# Minibinder design against a DUF6968 domain protein

Target, a DUF6968 domain-containing protein from Pseudomonadota (possibly one domain of it): MLKINEIDIVVASREFEFRLEDGSTETYSVRVGMPYERDDGFDWCCPYELGTASSRRLRCAFGIDSIQALELAMKIIKVEIEIWERYRLDENTLKT

Starting minibinder, 91 residues: DLLELFAKAAVELIAKKFDEKIARAFLELVKKSGVESLDEIEDYAIAVVREYARKEGKYDAANEFSVILSELYEIYKNGKKDEILELVRKQ

Computed backbone of the complex, before any changes:
């Protein structure tokens, strides 16, 4: 329903490299897009994208204005990184 | 079944954070649509809650829900059923 295809303008990004259990290296990346007003005029979307190449999520954080939408996107990103790091750091890390 | 468990967790979170009418609307959407992934369940939960937030001016509550649901999604995707149940209880 509220899907987006891609981020037009990236305003912030971060990458983490990590090692899989088979010894290979993979990248977890985060991209935050420019907030925009939704076509229906009711609220705003701040697009964000995160994950690895095999498991990426591209989603929309909503708010009554661009600041609130951006704020929600940053909160979600923080939580998702914390959880991803928790499960990734169980046994091994490439860069800690 | 992991999908059913996540859907139930989402129903309970919606009922707790908002009300049972909204939780039933989410459940009916899931049943009608025949979801097959955690992503679809999360999408429908957020859509229902966003619509409520629009009507009631409650974007702060919808935002809190979205953060918690994203946390649940990642926990379910990566792993531990006991941890998921504990998170829901803390809300």
């Amino acid at each position: 329903m509220l899907k987006i295809n891609e981020i037009d303008i990236v305003v912030a990004s971060r990458e983490f490299e990590f090692r899989l259990e088979d010894g290979s290296t993979e990248t977890y990346s985060v991209r935050v897009g420019m907030p925009y007003e939704r076509d229906d005029g009711f609220d705003w979307c701040c697009p964000y994208e995160l994950g690895t190449a095999s498991s990426r999520r591209l989603r929309c954080a909503f708010g009554i204005d661009s600041i609130q939408a951006l704020e929600l996107a940053m909160k979600i990103i923080k939580v998702e990184i914390e959880i991803w790091e928790r499960y990734r750091l169980d046994e091994n890390t490439l860069k800690t | 079944d992991l999908l059913e468990l996540f859907a139930k967790a989402a129903v309970e979170l919606i009922a707790k954070k908002f009300d049972e009418k909204i939780a039933r609307a989410f459940l009916e959407l899931v049943k009608k649509s025949g979801v097959e992934s955690l992503d679809e369940i999360e999408d429908y939960a957020i859509a229902v809650v966003r619509e409520y937030a629009r009507k009631e001016g409650k974007y702060d509550a919808a935002n809190e829900f979205s953060v918690i649901l994203s946390e649940l999604y990642e926990i379910y995707k990566n792993g531990k059923k006991d941890e998921i149940l504990e998170l829901v209880r803390k809300q």

The site spans a helical face of the target (Q68, L72, I76, V79, E80, I83, R86, Y87), a strand region (R57, R59, F62) and nearby loops (M1, L2, R38, D40, F42, D43). Binder helix 3 lies along the strand region and loops, while helix 4 runs along the helical face. All structures and binding outcomes here come from computation, and none has been measured.

Each design adds two swaps, always in the binder, to the best design so far.

## Helix 4 and the target's helical face

The first design combines D39E and E71S. Binder D39 only grazes target R59, while E71 rests against target V79 and I83. The variant's affinity is estimated to be lower than that of the starting design. E39 grazes target R57 instead, and S71 hardly reaches its hydrophobic neighbours. Serine may be too short to cover them, though the salt bridge from binder D43 to target R59 also disappears.

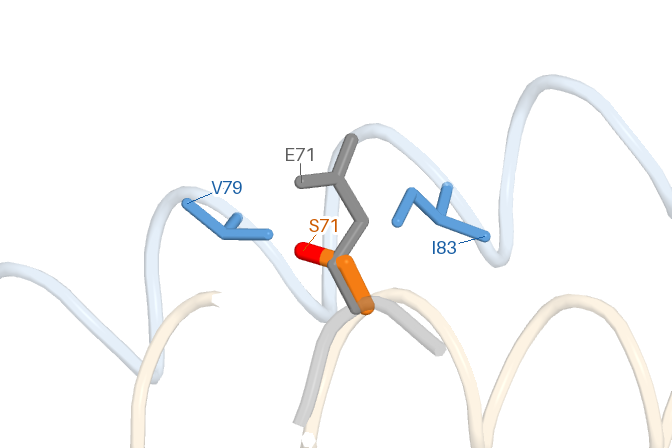
E71S beside target V79 and I83, with the old side chain gray, the new one orange and target residues blue. Only one of the repeated predictions is pictured each time, with dashes for its possible hydrogen bonds; only those that persist from model to model count as bonds in the text.

Next come D60E and E74R. Binder D60 hydrogen-bonds to target Q68, and E74 lies against target I83 and the like-charged E80. Assessed against the target, this variant shows a predicted loss in affinity. E60 moves to target L72, and R74 to I83 and Y87. The binder shifts and loses contacts along helix 4, which may outweigh any relief from removing the charge repulsion.

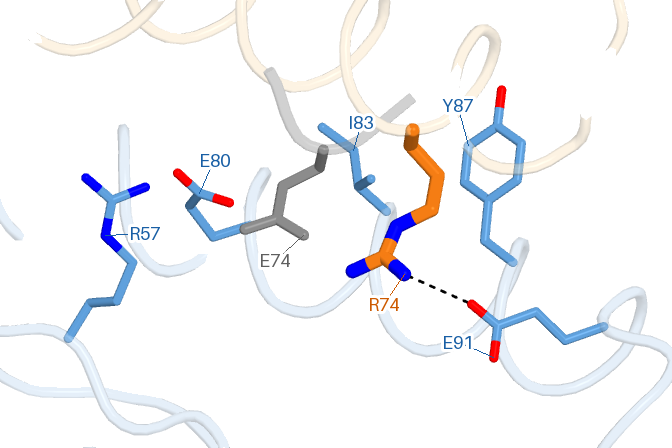
E74R with target R57, E80, I83, Y87 and E91.

N63H and I75F enlarge two helix 4 residues, which touch target L72 and I83 respectively. Once they are made, the modelled interaction is undermined. H63 reaches target L72, K75 and I76, and F75 moves to Y87, but binder S66 and E74 lose packing. The rings may keep the helix from settling. The starting design is still the best so far.

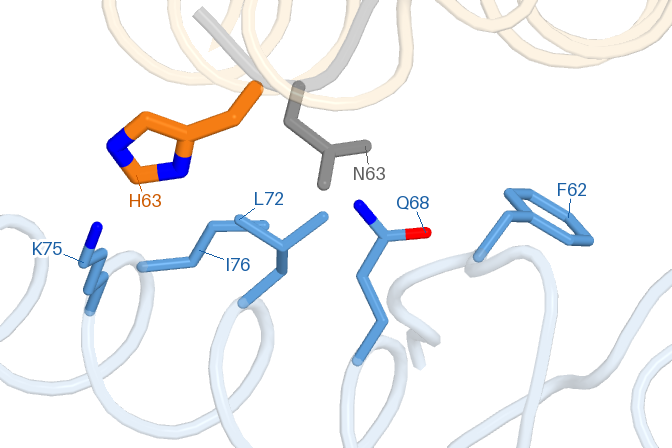
N63H among target F62, Q68, L72, K75 and I76.

N63A and V67A shrink two residues a helical turn apart. Binder N63 touches target L72, and V67 skims target L72, K75, I76 and V79. For this variant, the interface is predicted to bind better. A63 fits against target L72 and I76, and A67 against V79. Binder D43 and Y44 also pick up target M1, while D60 gives up its hydrogen bond. Small, helix-favouring side chains plausibly let the helices nest more closely. Both swaps carry forward in the new best design so far.

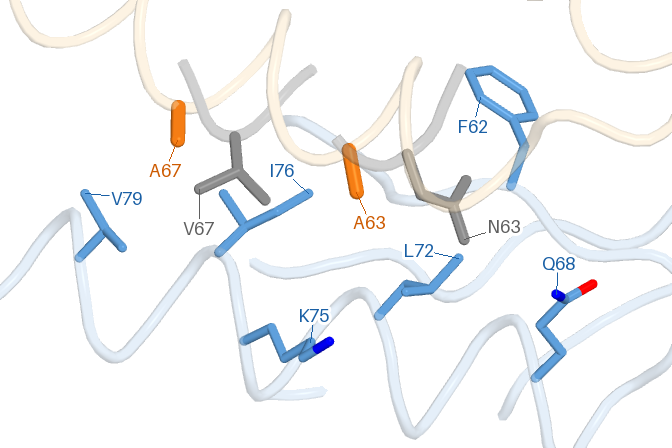
N63A and V67A facing target F62, Q68, L72, K75, I76 and V79.

## Helix 3 and the polar contacts around it

E42D is paired with S70N. Binder E42 forms a salt bridge with target R57, and S70 hydrogen-bonds to target R59 and E80. The pair is likely a setback for predicted binding. D42 bridges to both arginines, and N70 keeps both hydrogen bonds, so the contacts do not explain the loss.

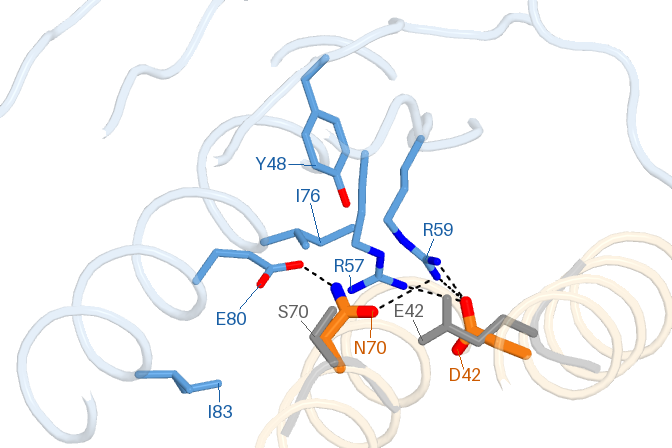
S70N and E42D with target Y48, R57, R59, I76, E80 and I83.

E42K reverses the charge facing target R57, and I46F enlarges a residue that touches target L2. Predicted binding deteriorates sharply versus the best design so far. The binder cannot be placed reliably, so there are no new contacts to read. A lysine beside two target arginines should be repelled, and the phenylalanine may crowd the interface.

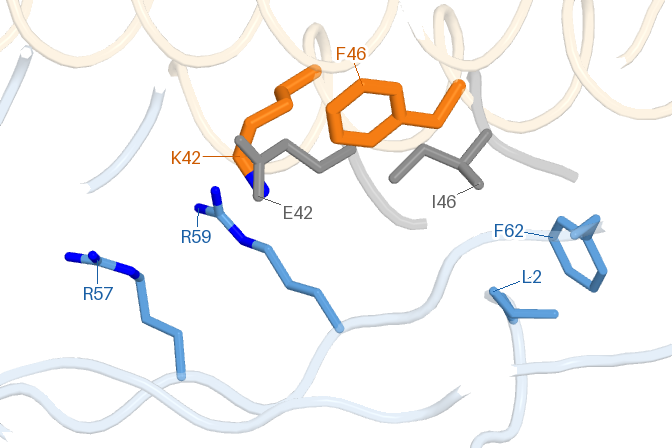
E42K and I46F shown with target L2, R57, R59 and F62.

The next design has Y44R and E71Y. Binder Y44 covers target M1, while E71 lies on target I83 and now forms a salt bridge with R86. Its affinity is estimated to be far lower than that of the best design so far. R44 makes only glancing contact with M1, and Y71 keeps I83 but cannot replace the salt bridge. Either loss could contribute, and a new bridge from binder R54 to target D40 does not make up for them.

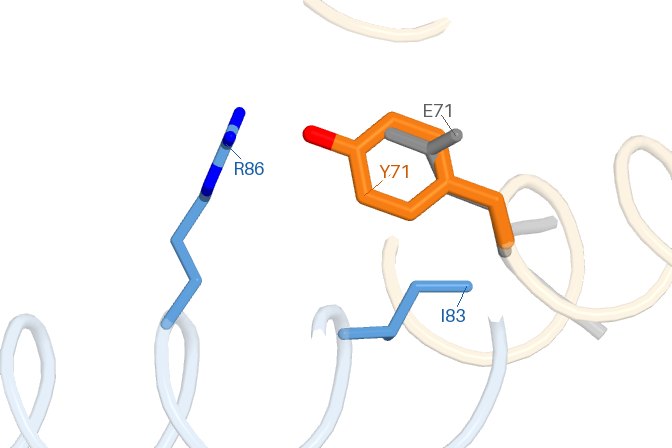
E71Y beside target I83 and R86.

R54M and E74D act at opposite ends of the site. Binder R54 leans on target F42, and E74 on target I83 and Y87. The computed result for this variant is a loss in affinity. M54 keeps F42, but D74 loses both packing partners and sits near target E80. The shorter acid probably brings repulsion without the carbon chain needed to cover the hydrophobic surface.

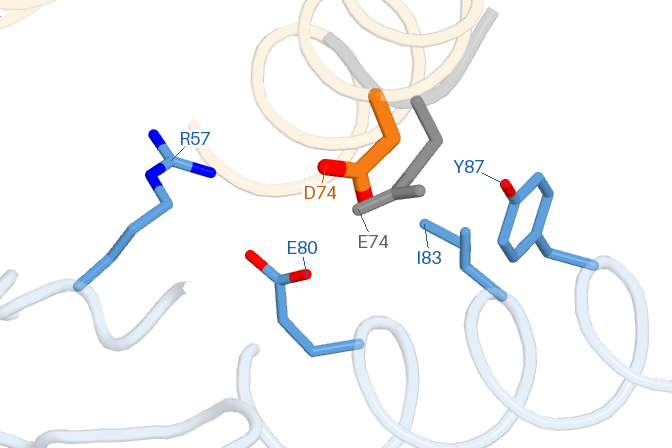
E74D with target R57, E80, I83 and Y87.

R50K and R54L replace two arginines. Binder R50 bridges to target D40 and D43 and lies on F62, despite target R38 close by, while R54 touches target F42. With these swaps made, the modelled interaction is severely undermined. K50 touches target L2 and F62 and hydrogen-bonds to the C60 backbone, but loses both salt bridges. L54 leaves F42 for F62. Positive charge alone seems insufficient at 50, where arginine's broad guanidinium can span two acids.

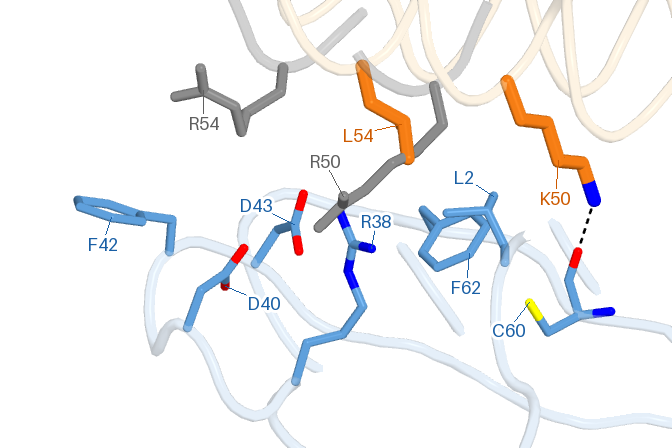
R50K and R54L among target L2, R38, D40, F42, D43, C60 and F62.

## The target's I83, R86 and Y87 patch

D60E returns, this time with E71Q. Binder D60 now only brushes target Q68 and L72, while E71 holds target I83 and R86. This variant's interface is predicted to bind worse. E60 stays marginal, and Q71 lies on target V79 and I83 without the salt bridge. Since glutamine is nearly the same shape as glutamate, the missing charge is a plausible cause.

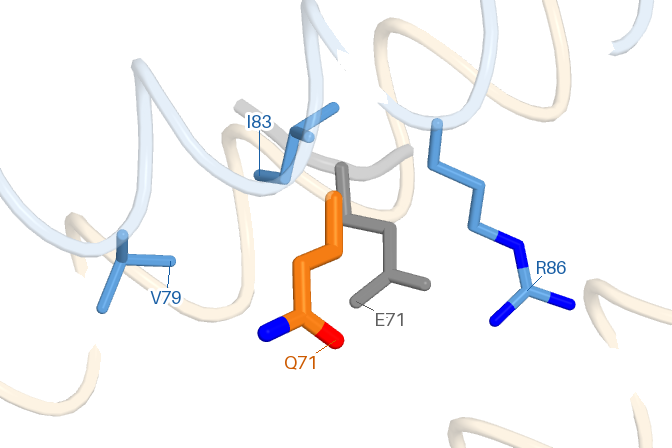
E71Q beside target V79, I83 and R86.

R24E changes a helix 2 residue with no lasting target contact, and N78K changes one that touches target Y87. By prediction, the pair is likely a wash. E24 stays out of the interface. K78 keeps Y87 and adds a salt bridge to target E91, and binder E71 gains contact with Y87. A salt bridge at the exposed rim may be worth little in competition with water. Neither swap is kept.

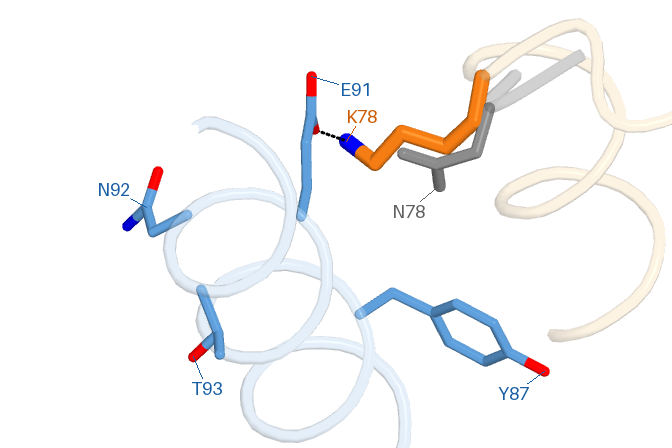
N78K with target Y87, E91, N92 and T93.

E74R is tried again, now with L87F. Binder E74 rests on target I83 and Y87, while binder L87, in helix 5, has no regular target contact. Predicted binding improves over the best design so far. R74 keeps both partners and binder F87 stays off the target. Binder E71 gains packing and a hydrogen bond with target Y87, as N78 lets go of it.

Arginine plausibly suits a spot between target E80 and E91, and F87 might adjust the binder's own packing. The earlier E74R design had a different partner swap and lacked the two alanines, so context may matter and neither swap can take sole credit. Both carry forward.

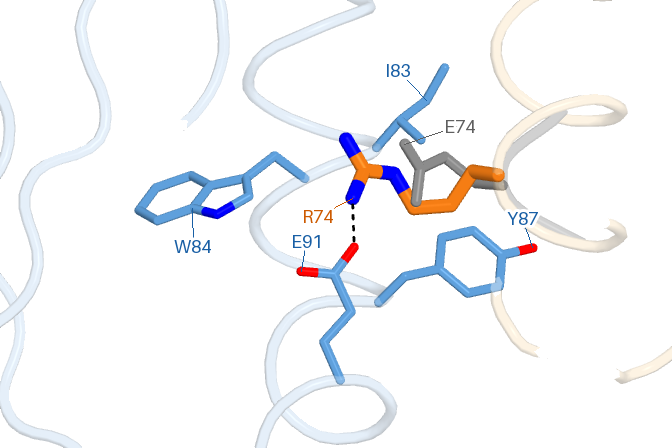
E74R with target I83, W84, Y87 and E91.

E42Q and E71K remove two acids. Binder E42 now bridges to target R57 and R59, and E71 engages target I83, R86 and Y87. The variant's affinity is estimated to fall below that of the best design so far. Q42 keeps hydrogen bonds to both arginines, while K71 touches only target V79 and I83. Binder D39 and D43 take up R57, but R50 loses both its salt bridges. Disrupted charge pairing across the site probably accounts for the decline.

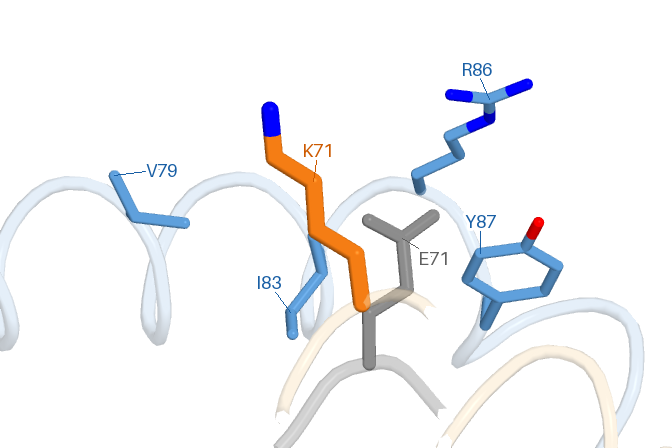
E71K beside target V79, I83, R86 and Y87.

Y44F removes the hydroxyl from the ring on target M1, and E71R reverses the charge contacting target I83, R86 and Y87. Against the target, this variant shows a large predicted loss in affinity. F44 no longer holds M1. R71 keeps I83 but loses Y87 and sits near the like-charged R86. Repulsion is a likely factor, although the two steepest losses involving position 71 both also change Y44.

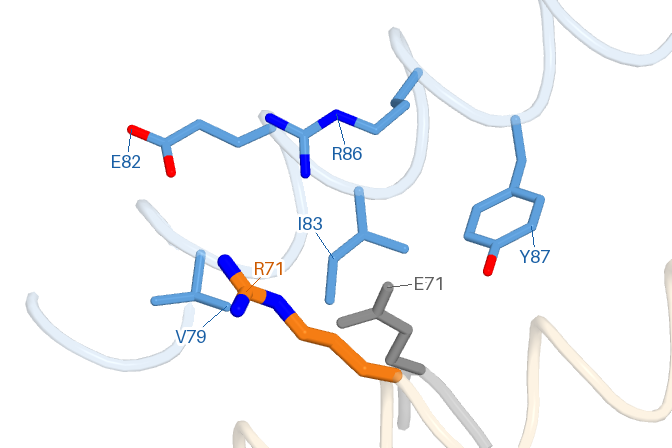
E71R with target V79, E82, I83, R86 and Y87.

D60E is next combined with R74Y. Binder D60 skims target Q68 and L72, and R74 lies across target I83 and Y87. Once these swaps are made, the modelled interaction is preserved at about the level of the best design so far. E60 meets target L72 and bridges to K75, while Y74 keeps I83 and Y87. Position 74 may need reach more than positive charge, unless the two swaps offset each other. Neither is kept.

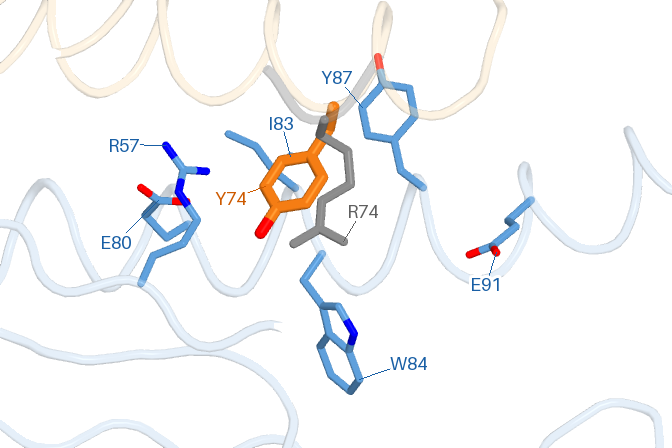
R74Y with target R57, E80, I83, W84, Y87 and E91.

## Around target F62 and the N-terminus

E42A removes the acid facing target R57 and R59. Its partner swap, Y59R, replaces a tyrosine that hydrogen-bonds to target D43 and nestles against D43, F62, G63, I64 and Q68. For this variant, the interface is predicted to bind far worse. No dependable binding arrangement emerges. Alanine cannot form the salt bridges, and flexible arginine probably fits the tyrosine's niche poorly, but their effects cannot be separated.

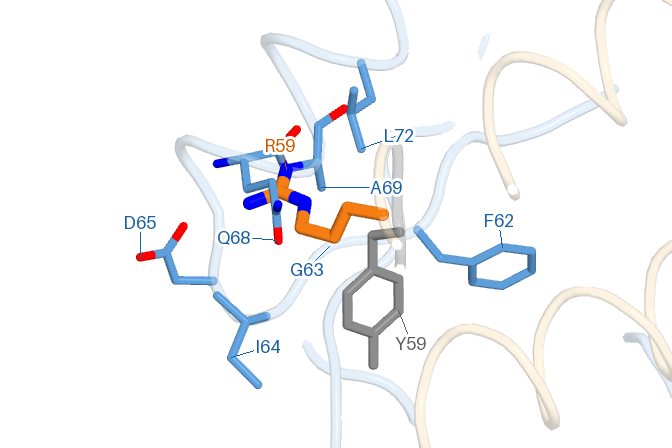
Y59R, laid onto the earlier design's pose, with target F62, G63, I64, D65, Q68, A69 and L72.

I46P and R50Q sit a turn apart in helix 3. Binder I46 touches target L2, and R50 holds target D40, D43 and F62. The pair is likely a major setback for predicted binding. P46 loses contact, and Q50 keeps only F62. Binder R54 takes over the bridge to D40, but E71 loses target Y87 at the other end. Proline may distort the helix, and, as with lysine, replacing R50 costs its two salt bridges.

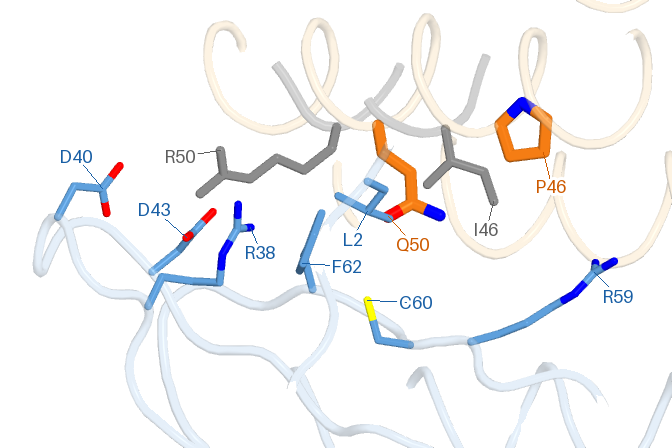
R50Q and I46P with target L2, R38, D40, D43, R59, C60 and F62.

A47E and A62L enlarge two alanines. Binder A47 grazes target M1 and L2, and A62 has no consistent target contact. Computed binding improves versus the best design so far. E47 remains peripheral, while binder L62 now meets target F62, and target L2 passes from binder I46 to D43. Leucine filling space beside the aromatic ring is the readier explanation, though it is not tested alone. Both swaps are kept.

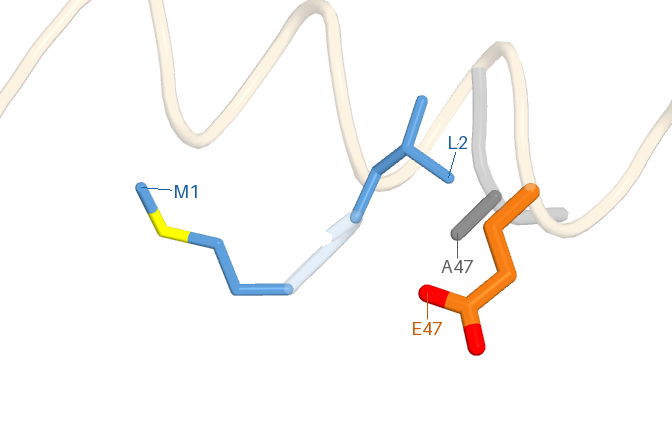
A47E beside target M1 and L2.

## The assembled interface

The best design overall carries A47E, A62L, N63A, V67A, E74R and L87F: DLLELFAKAAVELIAKKFDEKIARAFLELVKKSGVESLDEIEDYAIEVVREYARKEGKYDALAEFSAILSELYRIYKNGKKDEILEFVRKQ

It is predicted to bind far better than the start, and its interface is modelled with confidence. Here binder I46 lies on target F62, and R74 forms a salt bridge with target E91.

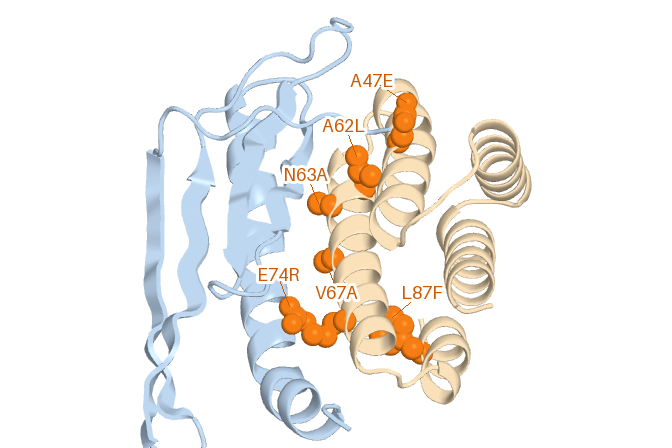
The whole final complex, with the target pale blue, the binder pale orange and side chains that differ from the start as orange spheres.

## What this target wants

Because swaps come in pairs, preferences at single positions are inferences. The predictions favor a hydrophobic centre, with binder I46, Y59 and L62 around target F62, and small residues at 63 and 67 against target L72, I76 and V79.

Around that centre they favor matched charges: binder E42 facing target R57 and R59, R50 spanning target D40 and D43, and E71 joining target R86 and Y87. Every design that replaces one of these three fares worse. Position 74 appears to suit a large side chain, arginine or tyrosine, that covers target I83 and Y87. Binder S70, bonded to target E80, and Y44 and R54 are also best left as they are.

The predictions argue against positive charge at 42 or 71, a short acid at 74, added bulk at 63 and proline within helix 3. Extra salt bridges at the rim, from binder 60 or 78, come with no clear predicted gain.